The target was the copper resistance protein CopZ, with the sequence: MRRVAATALLAAGALALAGCGTGSDSGSGSGSGDSGADLSVSGAYMPQPVSDSMAAGFLTVTNDGDEAAELTSITSQIGQVTLHETVDSAMREMTDAEVPAHGRLVFESGANHLMFEKLKRKPKQGETVEIELHFAGTDPVTVEMPVKPATYRPASGH

The starting design was an 88-residue minibinder: SLEELVRSSVAKAFDVSESDILSVEIERLKDEENDEWYYGIEVKIRKPPKKVRPPKSLPPFEGPPGQILYFEGILTFALPYPDELENQ

Folding the sequences together gives this model.
Amino acid sequence: MRRVAATALLAAGALALAGCGTGSDSGSGSGSGDSGADLSVSGAYMPQPVSDSMAAGFLTVTNDGDEAAELTSITSQIGQVTLHETVDSAMREMTDAEVPAHGRLVFESGANHLMFEKLKRKPKQGETVEIELHFAGTDPVTVEMPVKPATYRPASGH
Amino acid sequence: SLEELVRSSVAKAFDVSESDILSVEIERLKDEENDEWYYGIEVKIRKPPKKVRPPKSLPPFEGPPGQILYFEGILTFALPYPDELENQ
């Protein structure tokens, strides 16, 4: 009497095909591109630069899509932008960064940050700095970063 | 002096020799959101520090420094502006 095992398990496999495949993969109409990523940026700001040559930037990238996205570069008209991380009290440049599917990539003070290098001008409080985030295989995302006091800390985002 | 305090504090916090600190520039800036003053500090360092740890404070200054940056021999941060130091 061994017929029960073969019949019961096949039904579970069939249920996954119709519902999950069509609903999840149909999210391709995200509005910024044809990729399976769904990217948005929040919490962007720049502490007022202390020096004439460099500045920091902070933001969060949220991916509500089913595919990860790779952040390959950031561009700005005010200077060169690199990504930096703090690991074991040492800062090092990141070459790229991934935004996981249904996840976030966070740049916040004391951890990851954007570094603006060789500034062409020194932004002041009340100004905004425009940047463009470039992702592999999708359209760039334009972000406006308000310039805040150098001692500014957002209330959330521990 | 304030420059001497900053130089001493940086040497200790970032584990650099005071002789490797080439210059300290200090600017008084205003936090317009809180209507408070702070110091913007730029330090030129002969050698890159091996580690850059964000300290909770930079004694004798109270409160956390702003974002610490280092690039090509230049270290920058911001410090809260204590009333006692201004009145001295």

The site spanned target strands bearing M54, A55, A56, H113, M115 and E117, together with the surrounding loops. Binder L69 lay against these strands, while binder residues 27 to 38 reached target K122, Q125 and the stretch from K148 to T151. None of the binders was made or assayed, so every structure and outcome here is a prediction.

## Variant 1: G66Y

Binder loop residue G66, which only grazed target A150, was changed to tyrosine. The variant ranked about level with the starting design, which remained the reference, the best design so far. Y66 rested against target T151 and R153. Binder Q67 gained contact with target P47 and A150 but left F58 and lost its hydrogen bonds to S109 and G110, so gains and losses may have cancelled.

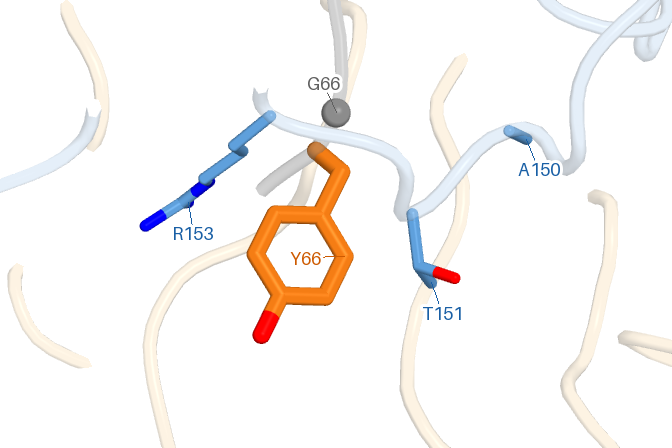
G66Y beside target A150, T151 and R153, with the old side chain in gray, the new one in orange and target residues in blue. Dashes in these pictures mark polar contacts in a single prediction; the description keeps to bonds found in a majority of the models.

## Variant 2: L69F

In the binder's third strand, phenylalanine replaced L69, which nestled among target M54, A55, A56, H113 and M115. This variant underperformed in silico and was dropped. It could not be placed reliably on the target, leaving its contacts unknown; the rigid ring may have been too large for the space leucine occupied.

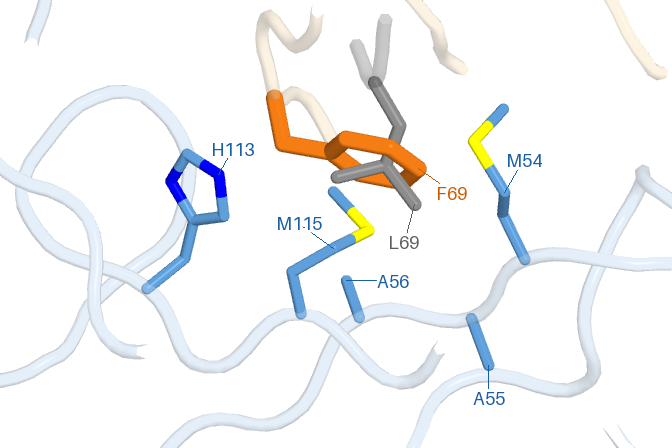
L69F among target M54, A55, A56, H113 and M115.

## Variant 3: G66L

Binder G66, with its marginal contact to target A150, was next changed to leucine. The variant ranked higher and became the reference. Like tyrosine, leucine met target T151, and binder Q67 again gained target P47 and A150. Here, however, Q67 kept its hydrogen bond to target S109, which may explain the difference between the two replacements.

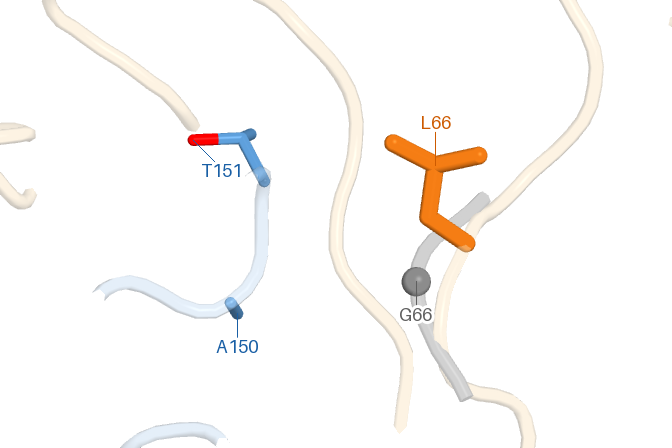
G66L with target A150 and T151.

## Variant 4: I74T

Threonine replaced I74, which lay against target M54 from the binder's fourth strand. The ranking was essentially unchanged, and isoleucine was retained. T74 still reached target M54, although binder F71 lost contact with target M115. A smaller branched side chain apparently sufficed here.

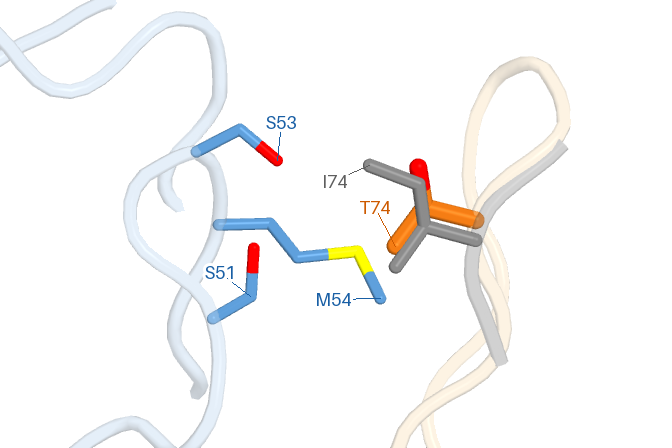
I74T near target S51, S53 and M54.

## Variant 5: F71K

F71, in the binder's third strand, touched target M54, M115 and E117 and was changed to lysine. The result outperformed the reference in silico and was carried forward. K71 stayed against target M115 and E117 and formed a salt bridge with the latter. Lysine probably suited this boundary because its hydrocarbon stem can lie along nonpolar surface while its tip pairs with an acid. Elsewhere, binder V52 and P54 engaged target M91, and binder Q67 gained a hydrogen bond to the backbone of target A150.

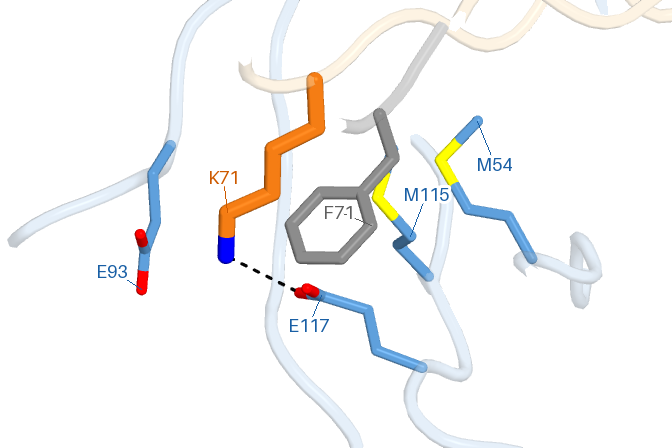
F71K with target M54, E93, M115 and E117.

## Variant 6: K51M

Binder loop residue K51, which leaned on target A90, became methionine. The variant ranked lower and was set aside. M51 contacted target T86 and M91 and formed backbone hydrogen bonds with target S89, but the binder shifted. Its E27 lost the salt bridge to target K122, and its K30 and E32 lost backbone hydrogen bonds to target Q125. These losses plausibly outweighed the local gains.

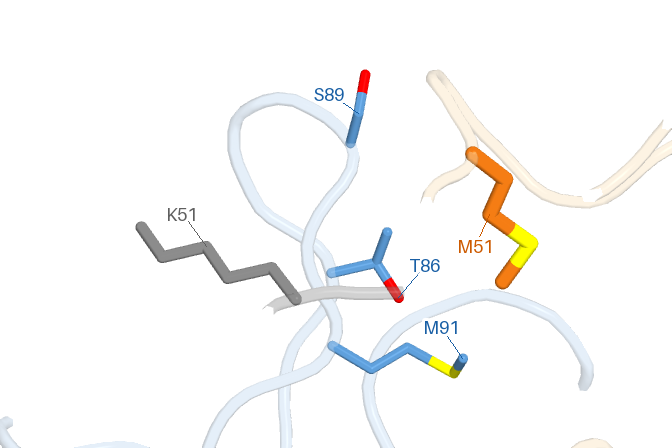
K51M near target T86, S89 and M91, with the old binder superimposed on the new pose.

## Variant 7: E42S

In the binder's second strand, serine replaced E42, which hydrogen-bonded to target S51 and S53. This change underperformed in silico and was not kept. S42 made no lasting target contact, probably because it was too short to reach that loop. Binder E27, K30 and D31 also lost their respective bonds to target K122, Q125 and T151, although other hydrogen bonds to Q125 appeared.

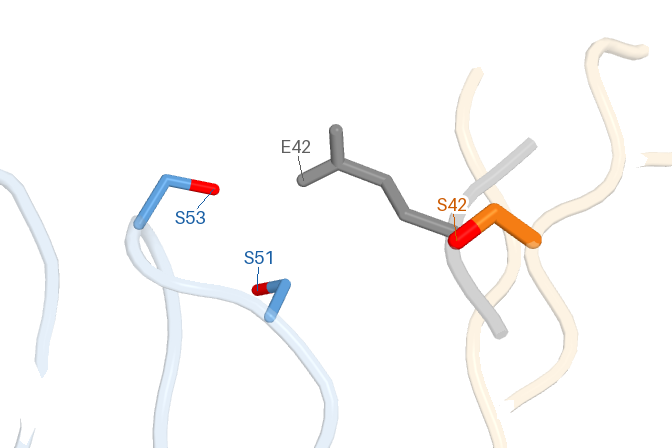
E42S opposite target S51 and S53.

## Variant 8: Y70V

Y70, in the binder's third strand, only brushed target M54, M91 and M115 and was changed to valine. The variant ranked alongside the reference, which stayed in place. V70 was equally peripheral, suggesting that the ring contributed little to the interface. Nearby contacts were exchanged: binder K51 gained a salt bridge to target D88, and binder V52 switched its backbone pairing from target M91 to S89.

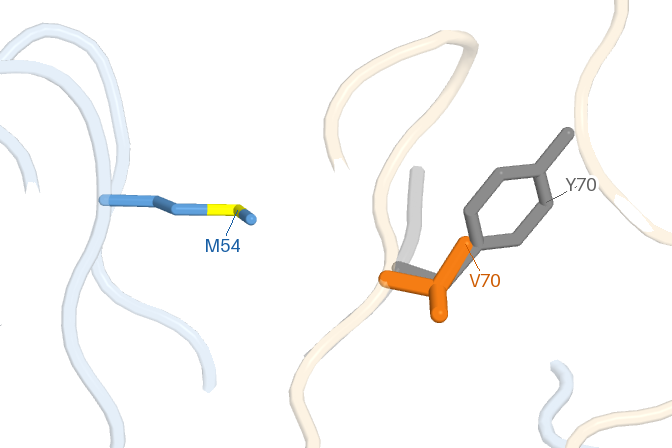
Y70V beside target M54.

## Variant 9: E42D

Binder E42, the hydrogen-bond partner of target S51 and S53, was shortened to aspartate. A lower ranking followed, and glutamate was retained. D42 had no stable contact with the target, and the binder's links to target K122 and Q125 were again disrupted. Since aspartate keeps the charge but lacks one methylene group, charge without reach appeared insufficient.

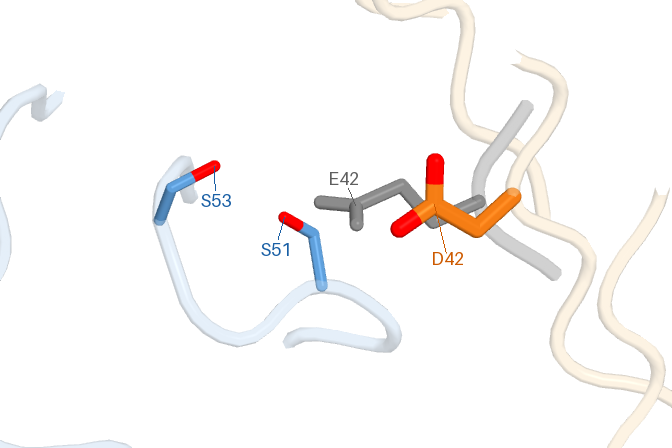
E42D with target S51 and S53.

## Variant 10: I41K

Lysine replaced I41, a residue of the binder's second strand that scarcely met target V50. The variant ranked far lower and was discarded. K41 remained at the fringe of the interface, so its own contacts did not explain the drop. Binder N34 and E36 gained hydrogen bonds to target T151, while binder E27, K30 and E32 lost bonds to target K122 and Q125. A charge here may have disturbed the binder's internal packing.

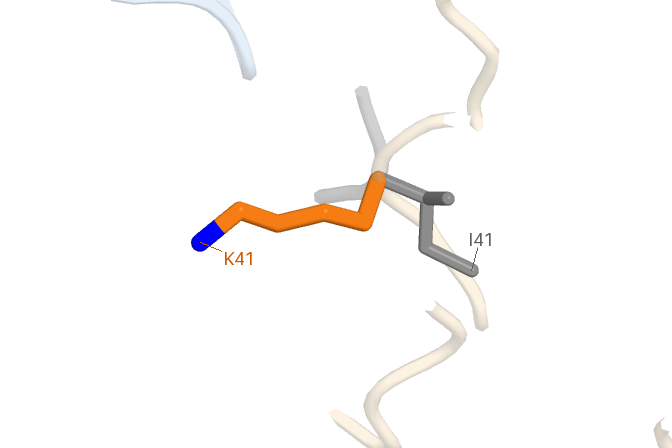
I41K, with no target residue near enough to be shown.

## Variant 11: Q67N

Binder loop residue Q67 touched target P47 and A150 and hydrogen-bonded to target S109 and the A150 backbone. Changing it to asparagine gave a variant that outperformed the reference in silico and replaced it. N67 kept both hydrogen bonds and the P47 contact, without packing against A150. No new contact accounted for the gain, though a shorter amide may give up less freedom in making the same bonds.

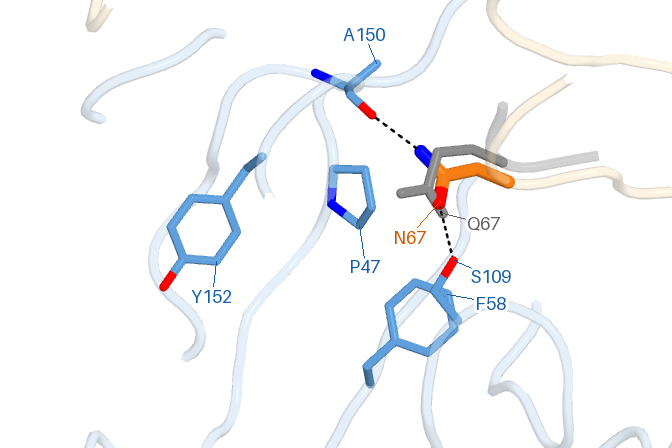
Q67N amid target P47, F58, S109, A150 and Y152.

## Variant 12: E42S

Serine was tried again at binder position 42, now alongside N67; the glutamate it replaced still bonded to target S51 and S53. This time the variant underperformed in silico by a wide margin, and it was rejected. S42 only skimmed target V50 and S51, binder Y38 lost its hydrogen bond to target A150, and binder V52 moved its backbone pairing from target M91 to S89. Insufficient reach was again the likely cause.

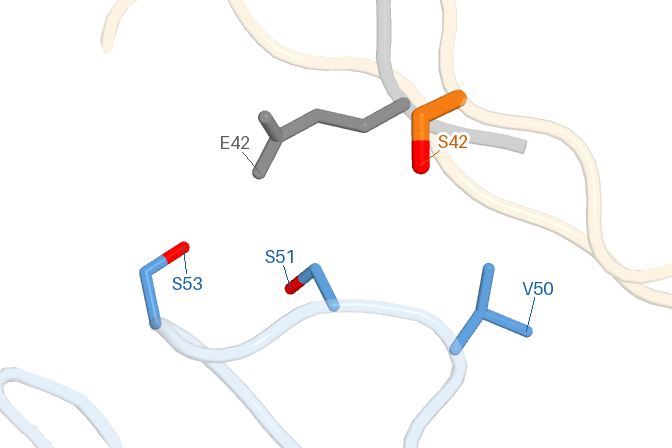
E42S near target V50, S51 and S53.

## Variant 13: E27K and I41Y

E27, in the binder's first strand and salt-bridged to target K122, became lysine, while binder I41, hardly touching target V50, became tyrosine. The pair ranked far below the reference, and neither was kept. K27 hydrogen-bonded to the backbone of target V50 but placed a positive charge near target K122, and Y41 remained marginal. Charge repulsion, disturbed packing around position 41, or both could have been responsible.

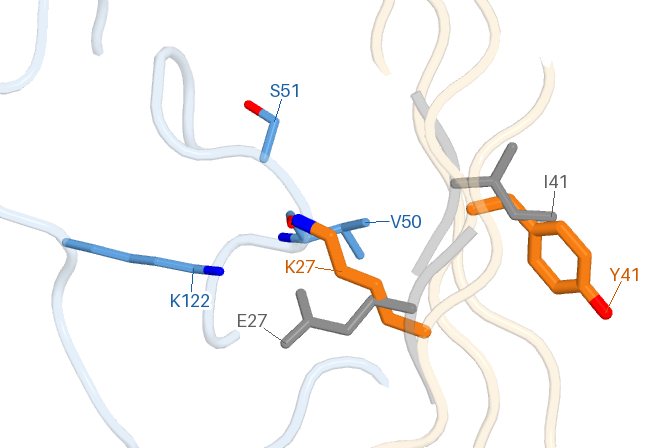
E27K and I41Y with target V50, S51 and K122.

## Variant 14: I68L and P82S

Two binder loop residues were changed: I68, in faint contact with target M91 and H113, to leucine, and P82, which had no persistent target contact, to serine. Together they ranked higher, giving a new reference. L68 settled against target M91, whereas S82 stayed out of the interface. A better nonpolar fit at M91 was a plausible reason, but neither change was examined alone.

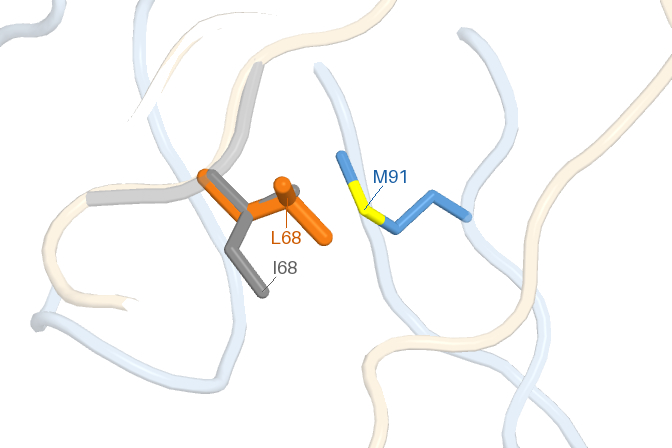
I68L beside target M91.

## Variant 15: K30E and E33R

Binder K30, whose backbone bonded to target Q125 from the first strand, became glutamate. Binder loop residue E33, which paired with target K148 and touched P149, became arginine. The variant performed comparably in silico and was not adopted. E30 kept the backbone hydrogen bond, which needs no particular side chain. R33 lost the salt bridge but lay against target P149 and Y152, perhaps in compensation.

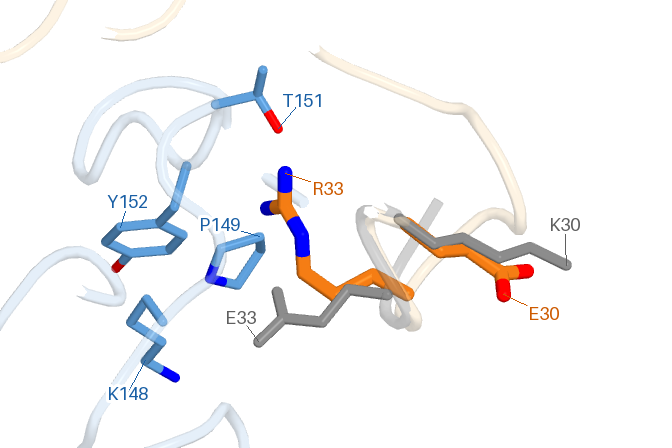
K30E and E33R near target K148, P149, T151 and Y152.

## The resulting design and the target's preferences

The best design was variant 14, carrying G66L, Q67N, I68L, F71K and P82S, and it ranked far higher than the start. Its sequence was: SLEELVRSSVAKAFDVSESDILSVEIERLKDEENDEWYYGIEVKIRKPPKKVRPPKSLPPFEGPPLNLLYKEGILTFALPYSDELENQ

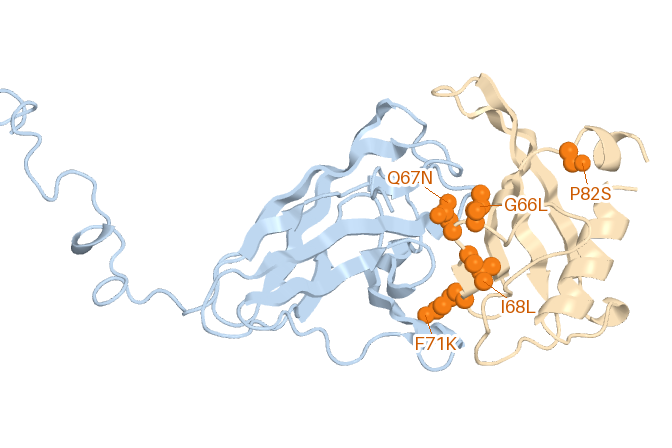
The whole final complex, with the target in pale blue, the binder in pale orange and side chains that differ from the start as orange spheres.

The predictions favored a nonpolar centre bordered by well-placed polar groups. At the centre, binder position 69 preferred leucine to phenylalanine against target M54, A55, A56, H113 and M115, with binder I74 and T76 also covering M54. Beside it, they favored lysine at binder position 71 facing target E117, leucine at 66 against target T151, and asparagine at 67 bridging target S109 and A150. Leucine at 68, against target M91, was supported only in combination with P82S.

At the edge, the predictions favored a full-length glutamate at binder position 42, facing the target S51 loop. The best design also retained binder E27 opposite target K122 and the backbone bonds to target Q125, links that lower-ranked variants repeatedly lost. Binder positions 70 and 74, and 30 and 33 as a pair, tolerated the changes tried. The computed results argued against shortening binder E42, putting a charge at I41, combining E27K with I41Y, or gaining local contacts, as K51M did, at the cost of displacing the rest of the interface.